# An antibody Fv against a bacterial YCII-related domain

A glutamate, the last of three in a row on one loop, is the landmark of this site. The target is a bacterial YCII-related domain-containing protein, and the binder is an antibody Fv. Every structure and binding outcome described here is a computer prediction, not a measurement.

Target sequence: MQFIVIGRDGTDEGAMARRQAVRDNHLALAQKLKAEGKMLYAAALLDEEERMVGSAMFMEFEDRAALDAWLDVEPYIIGDVWRDIEVTQCKIPSFIKP

Starting design: VH: EVQLVESGGGLIQPGGSLRLSCVVSGFSIDEYPMSWIRQAPGKGLEWVSVIEFEGFTSYADSVKGRFTISRDSSQNTLYLQMNSLRAEDTAVYYCARGLYKFNAWGQGTLVTVSS VL: DIQMTQSPSPLSASVGDRVTITCQASQDISNDLNWYQQKPGKAPKLLIHDASTLRAGVPSRFSGSGSGTDFTFTISSLQPEDIATYYCQQNDSLPLTFGGGTKVEIK

Modelled complex:
Amino acid sequence: MQFIVIGRDGTDEGAMARRQAVRDNHLALAQKLKAEGKMLYAAALLDEEERMVGSAMFMEFEDRAALDAWLDVEPYIIGDVWRDIEVTQCKIPSFIKP
Amino acid sequence: EVQLVESGGGLIQPGGSLRLSCVVSGFSIDEYPMSWIRQAPGKGLEWVSVIEFEGFTSYADSVKGRFTISRDSSQNTLYLQMNSLRAEDTAVYYCARGLYKFNAWGQGTLVTVSS
Amino acid sequence: DIQMTQSPSPLSASVGDRVTITCQASQDISNDLNWYQQKPGKAPKLLIHDASTLRAGVPSRFSGSGSGTDFTFTISSLQPEDIATYYCQQNDSLPLTFGGGTKVEIK
């Protein structure tokens, strides 16, 4: 099953510090998920000044329960980096999929 | 107030190394992508390198393998390590905030590569 | 790499003239084009992004238009402080590339 996951950062003064505190853990998990074929695409969300304000990810898991298990350990969720998280089931056309 | 201040330029022989620094203020260096752009004397602008939000880097082919972009979040500083310098690397080097458009620039630091 | 070709260069005009600079991309770049002003001895300054969007604080005499491969930068009434070199820059793909620049002079 494929999902679009959008995590939006907090807008408070402490938001970047929270991201920095857990960034290495997040990137380590993201690299593992990419190697397992579970993180297909990822992108930073930018504002008009090109400031990073969140992330968008195309994810592939066996089912929604497997996706929820990932969210339970995601450093940007545990570390209060993403304060708004949207999950939408999707289907990537086979000729687009990496 | 957003400010970017480059330093570390100078005269160096071909094959030498320099490290450029860019100290930023008015924003955190981790909030934005940061780029190096250079301008040879009397010439146009050339994009050199970028470091993106999660630490991913990209380079122009002319510098790939010789230059390394990095940052130090605790010092709010961008770096460009330049190795195996060539005469064609002679330029004013600007640090700039941005990835797709460059909305804040430093004053530049001159690197001269000459025998 | 996407090549960016600017014309004319150089350009001489009188105060109050309408100045037009063109930029042509070697392939379709949609509206992924920026314009910069560089005064002598200074860093470049972003004026216009996304082909036509004027940055806040930039005087309204500056404008941009175009899409695809052909882009135009216009100064509606040239002022003495507009003496500079103007660069287009594509941001459709890496490596980011600049036009060769157009030096605008007062005659």

Binder residues carry H: for the heavy chain or L: for the light, and target residues have no prefix. Numbering is sequential along each chain and follows no antibody scheme.

The landmark, Glu50, lies in the loop from Glu48 to Met52. The site also includes Ala44 and Leu46 in strand structure and the helical residues Met16, Gln20, Arg23 and Leu27. Each trial modifies the best design so far, the incumbent, and is compared with it.

## Around the heavy-chain loops

Problem: What happens when H:P33I puts isoleucine in place of a CDR-H1 proline?

Solution: The variant is expected to be a stronger binder and becomes the incumbent. H:Pro33 only grazes Glu50, and the isoleucine has no lasting target contact. Elsewhere, H:Lys101 gains a salt bridge with Glu50, while H:Glu54 loses its hydrogen bond to Tyr76. The benefit may be indirect, with removal of the rigid proline letting neighbouring loops settle differently.

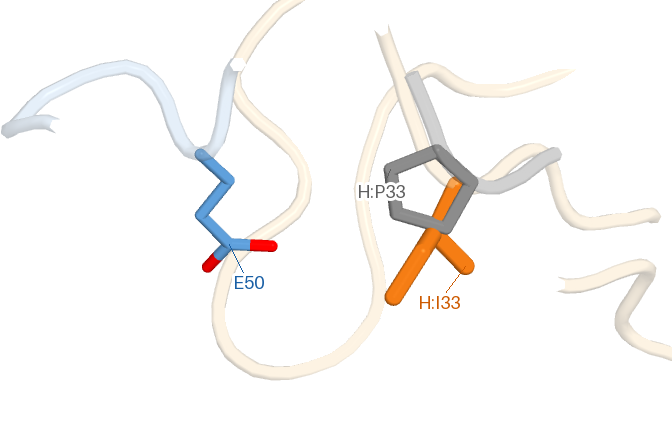
H:P33I beside Glu50, with the old side chain gray, the new one orange and target residues blue. The close-ups each come from a single predicted structure, whose polar contacts are dashed; the description keeps to bonds found in a majority of the models.

Problem: Does it matter if H:E54D shortens an acidic side chain in CDR-H2?

Solution: Predicted binding is about the same, and the incumbent stays. H:Glu54 forms a salt bridge with Arg19 and rests against Leu27. Aspartate, one carbon shorter, holds neither contact, which suggests that they contribute little.

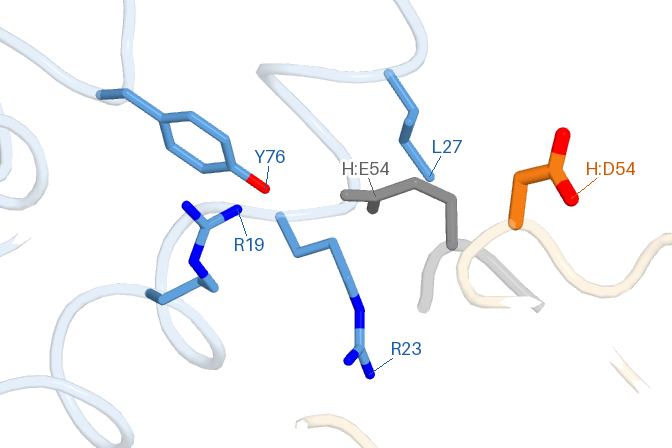
H:E54D with Arg19, Arg23, Leu27 and Tyr76.

Problem: How does the design fare with H:G98R in CDR-H3?

Solution: A far weaker binder is expected, and the replacement is dropped. H:Gly98 lightly brushes Glu50, whereas the arginine variant cannot be placed reliably on the target. A positive charge looks attractive beside a glutamate, but there is probably no room for so long a side chain.

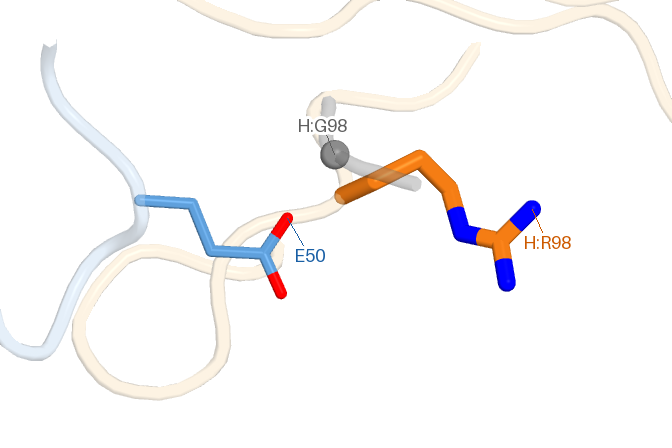
H:G98R near Glu50, with the variant overlaid on the earlier design's pose.

Problem: What follows from pairing H:D30L in CDR-H1 with H:F53D in CDR-H2?

Solution: This pair is expected to make a weaker binder and is not kept. H:Asp30 has a hydrogen bond to Gln20 and a salt bridge with Arg23, which leucine trades for nonpolar contact with Met16 and Gln20. H:Phe53 covers the hydrophobic patch of Ala44, Leu46 and Met52, which aspartate leaves, although H:Ile33 now reaches Leu46. Either loss could explain the result.

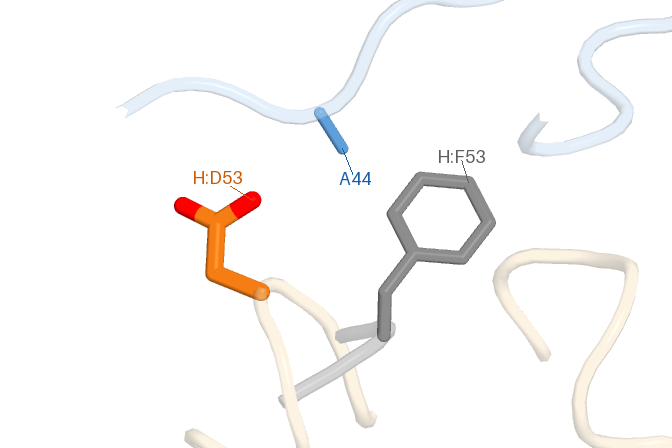
H:F53D near Ala44, with the old binder overlaid on the new pose.

Problem: What does a single methyl group do, added to CDR-H3 by H:G98A?

Solution: It yields what is expected to be a stronger binder, the new incumbent. Where glycine only skims Glu50, alanine sits snugly against it. The methyl plausibly fills a space too small for arginine, and it may also steady the loop.

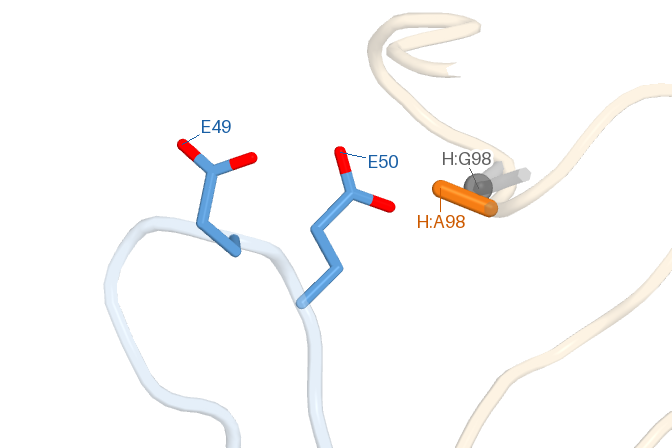
H:G98A with Glu49 and Glu50.

## Facing the acidic loop, and the periphery

Problem: What is the effect of H:Y32T in CDR-H1?

Solution: The variant is expected to be a much weaker binder, so tyrosine stays. The ring of H:Tyr32 lies across Glu49, Glu50 and Arg51, while threonine reaches only Arg51. Charged side chains have nonpolar stems, and a broad aromatic face seems well suited to covering them.

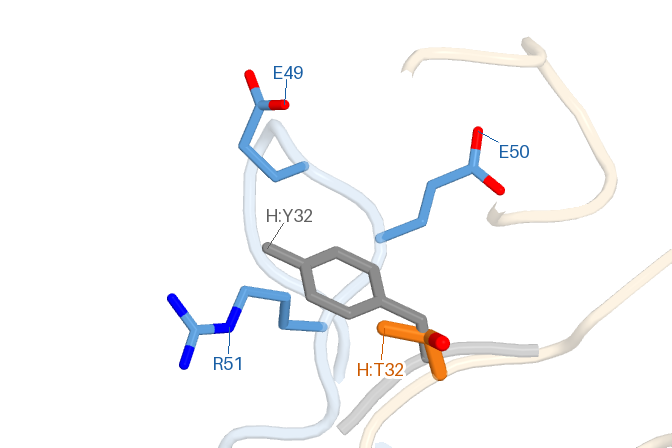
H:Y32T with Glu49, Glu50 and Arg51.

Problem: What comes of combining H:F56S in CDR-H2 with L:D92F in CDR-L3?

Solution: Together they are expected to give a stronger binder, and both enter the incumbent. Neither position makes a persistent target contact before or after, so the contacts do not explain the gain. Neither replacement can be credited alone.

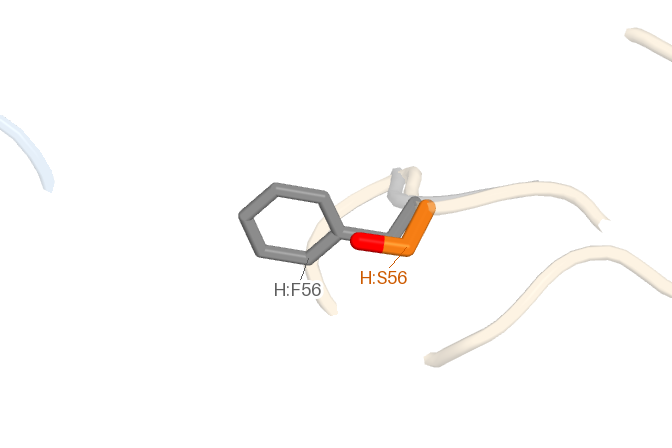
H:F56S, with no target residue near enough to be drawn.

Problem: Are arginine and lysine interchangeable in CDR-L2, as in L:R55K?

Solution: The variant is expected to bind about equally well, and the incumbent keeps arginine. L:Arg55 forms a salt bridge with Glu49 that the shorter lysine does not maintain. The bridge appears dispensable, perhaps because H:Arg97 also pairs with Glu49.

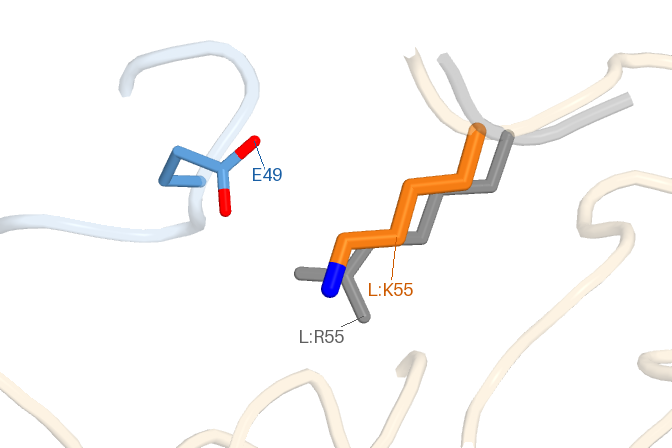
L:R55K beside Glu49.

## CDR-H3 and its neighbours

Problem: How does CDR-H3 respond to H:A98L together with H:Y100S?

Solution: The expectation is a far weaker binder, and both are discarded. In the incumbent, H:Ala98 and H:Tyr100 lie against Glu50, and the tyrosine's backbone hydrogen-bonds to it. The variant has no dependable bound position. Leucine may crowd the glutamate, serine may cover too little of it, or both.

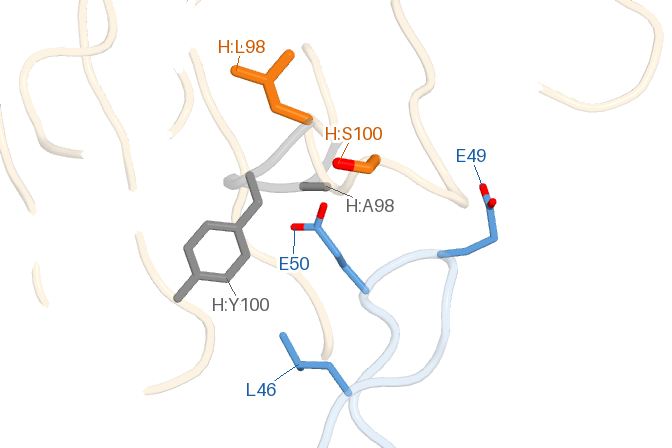
H:Y100S and H:A98L with Leu46, Glu49 and Glu50, the variant overlaid on the earlier design's pose.

Problem: What about H:A98G combined with H:L99N?

Solution: This too is expected to be a much weaker binder, and the incumbent stands. The alanine's contact with Glu50 and the backbone hydrogen bond from H:Leu99 give way to a complex too uncertain to read. Earlier designs dock with glycine at H:98, so suspicion falls on asparagine or on the combination.

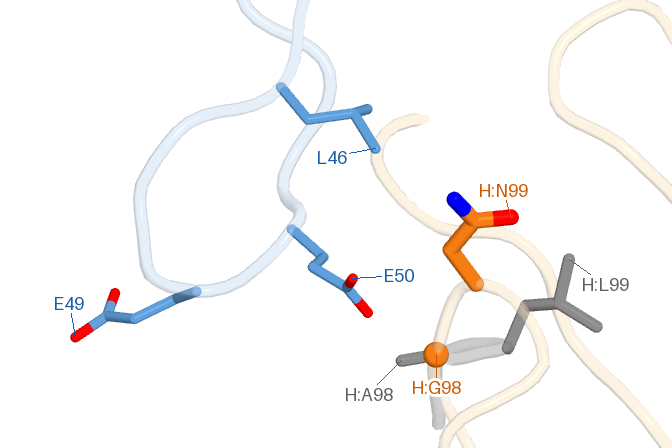
H:L99N and H:A98G with Leu46, Glu49 and Glu50.

Problem: What if H:A98L is paired with H:Y100R?

Solution: Again a far weaker binder is expected, and neither is kept. Both original residues touch Glu50, but the variant finds no convincing placement. Leucine at H:98 is common to two such results, which hints at crowding without isolating it.

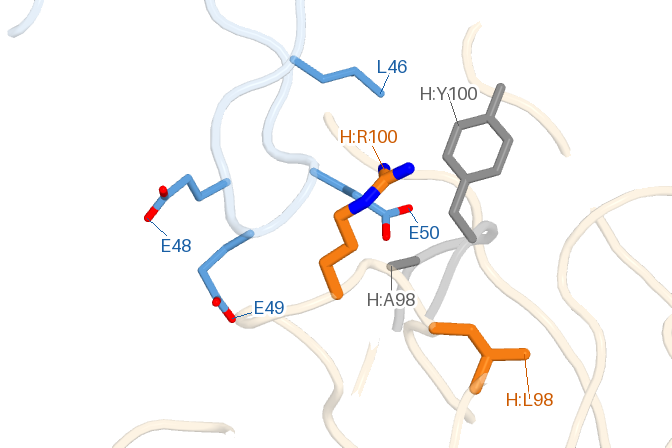
H:Y100R and H:A98L with Leu46, Glu48, Glu49 and Glu50, the variant overlaid on the earlier design's pose.

Problem: How does H:A98K perform alone?

Solution: Lysine is expected to make a much weaker binder, so alanine remains. The close fit against Glu50 is replaced by an unreliable docking, as with arginine. Size seems to outweigh complementary charge at this position.

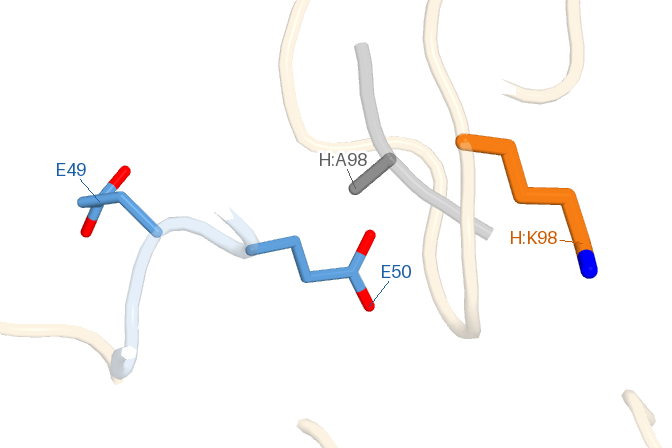
H:A98K with Glu49 and Glu50.

Problem: What results when H:Y100R accompanies H:S28M in CDR-H1?

Solution: The pair is expected to be a weaker binder and is set aside. H:Ser28 hydrogen-bonds to Gln20, whereas methionine leans on Met16. Arginine at H:100 preserves both the backbone hydrogen bond and the side-chain contact with Glu50. The lost serine bond may account for the decline, though the two replacements cannot be separated. This variant does dock, which adds to the case against leucine at H:98.

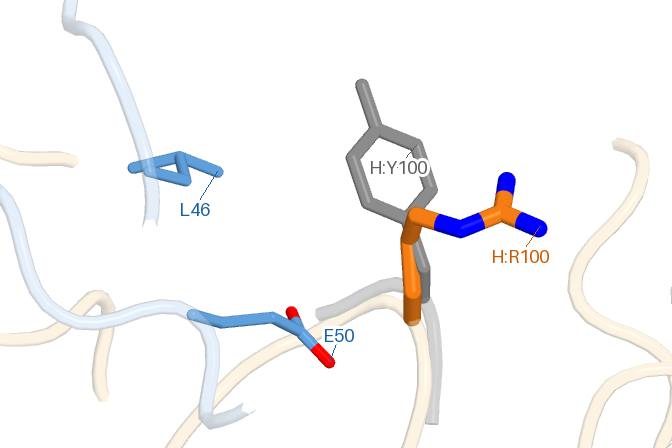
H:Y100R with Leu46 and Glu50.

## Across the heavy-chain face

Problem: What do H:Y32P in CDR-H1 and H:L99W in CDR-H3 do together?

Solution: They are expected to produce a far weaker binder, leaving the incumbent in place. Proline only grazes Glu50, giving up the tyrosine's spread over Glu49 to Arg51. H:Glu31 loses its salt bridge with Arg51, while H:Ser28 gains contact with Met16. Tryptophan retains the backbone hydrogen bond to Glu50. Losing the tyrosine ring is a likely cause, given the threonine result, but tryptophan may contribute.

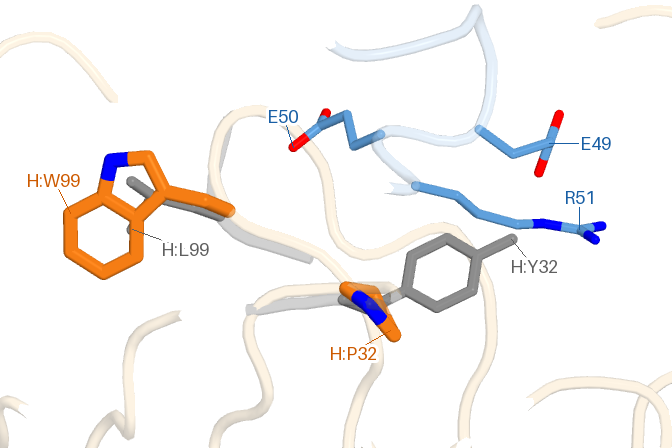
H:Y32P and H:L99W with Glu49, Glu50 and Arg51.

Problem: How does the design take H:I33F with H:L99Q?

Solution: A much weaker binder is expected, and both are dropped. Neither isoleucine nor phenylalanine at H:33 holds a target contact, and glutamine keeps the leucine's backbone hydrogen bond to Glu50. These contacts leave the drop unexplained; packing within the antibody may be disturbed.

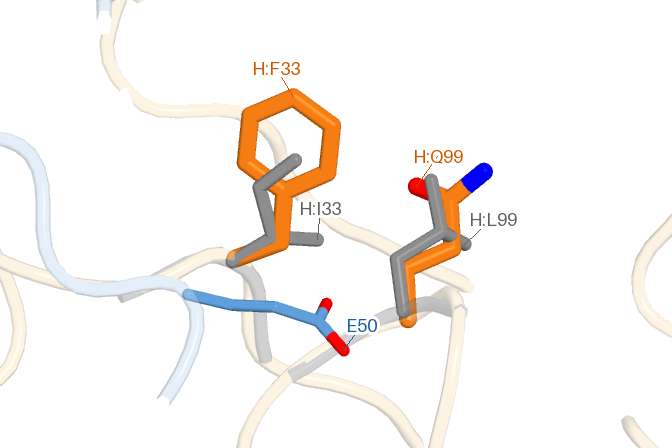
H:L99Q and H:I33F near Glu50.

Problem: What does H:D30V do by itself in CDR-H1?

Solution: Valine is expected to give a weaker binder, so aspartate is retained. The hydrogen bond to Gln20 and the salt bridge with Arg23 give way to simple contact with Gln20. A new backbone hydrogen bond from H:Phe53 to Arg23 apparently fails to compensate. In line with the earlier leucine variant, this helical surface seems to prefer a polar, acidic partner.

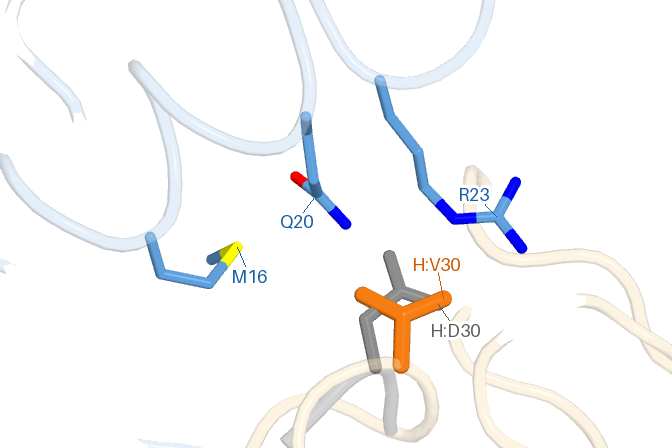
H:D30V with Met16, Gln20 and Arg23.

Problem: What happens with two aromatic replacements, H:F53W and H:Y100F?

Solution: The variant is expected to be a far weaker binder and is not adopted. Tryptophan still covers Ala44, Leu46 and Met52. Phenylalanine keeps the tyrosine's interactions with Glu50 and adds Leu46, and H:Asp30 now touches Met16. The contacts offer no explanation, and the loss cannot be assigned to either ring.

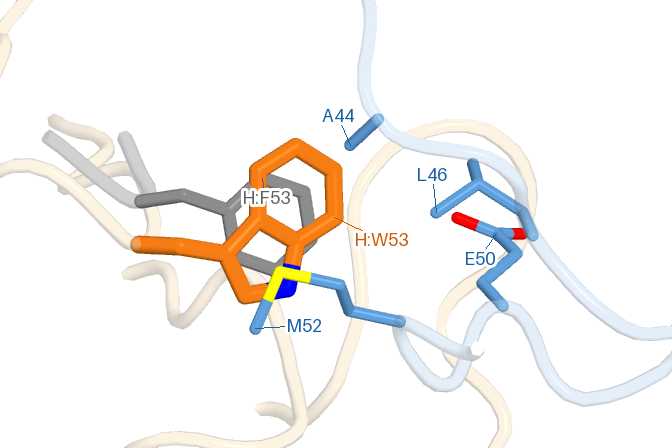
H:F53W with Ala44, Leu46, Glu50 and Met52.

## The interface as a whole

The best design carries H:P33I, H:G98A, H:F56S and L:D92F. It is expected to be a far stronger binder than the start, although its modelled interface is only moderately certain.

Final design: VH: EVQLVESGGGLIQPGGSLRLSCVVSGFSIDEYIMSWIRQAPGKGLEWVSVIEFEGSTSYADSVKGRFTISRDSSQNTLYLQMNSLRAEDTAVYYCARALYKFNAWGQGTLVTVSS VL: DIQMTQSPSPLSASVGDRVTITCQASQDISNDLNWYQQKPGKAPKLLIHDASTLRAGVPSRFSGSGSGTDFTFTISSLQPEDIATYYCQQNFSLPLTFGGGTKVEIK

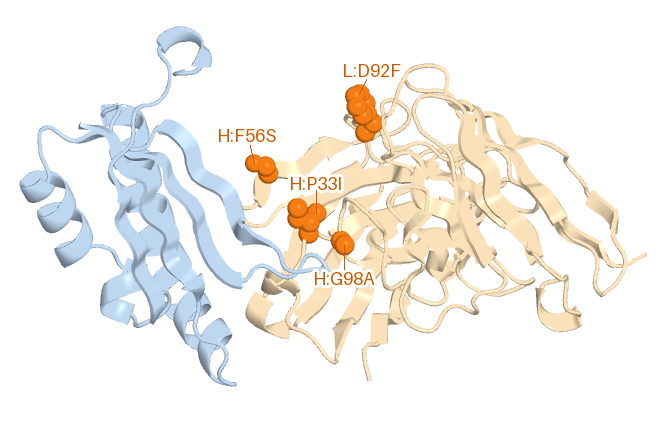
The final complex, with the target pale blue, the binder pale orange and side chains that differ from the start as orange spheres.

The predictions favor a binder built around Glu50 and its loop. The backbone of H:Leu99, H:Tyr100 and H:Lys101 hydrogen-bonds to Glu50, and the lysine adds a salt bridge. H:Arg97 pairs with Glu49, and H:Glu31 pairs with Arg51 while bonding backbone to backbone with Met52. Alanine suits H:98, and the broad ring of tyrosine suits H:32. Toward the helix, the predictions favor acidic H:Asp30 facing Gln20 and Arg23.

H:Ser28, H:Phe53 on the hydrophobic patch, H:Leu99 and H:Tyr100 are best kept, though each is replaced only in pairs. Away from direct contact, isoleucine is favored over proline at H:33, as is the combination of H:Ser56 and L:Phe92. H:54 and L:55 tolerate conservative replacements. The predictions argue against long side chains at H:98, even positive ones, against losing the ring at H:32, and against a hydrophobic residue at H:30.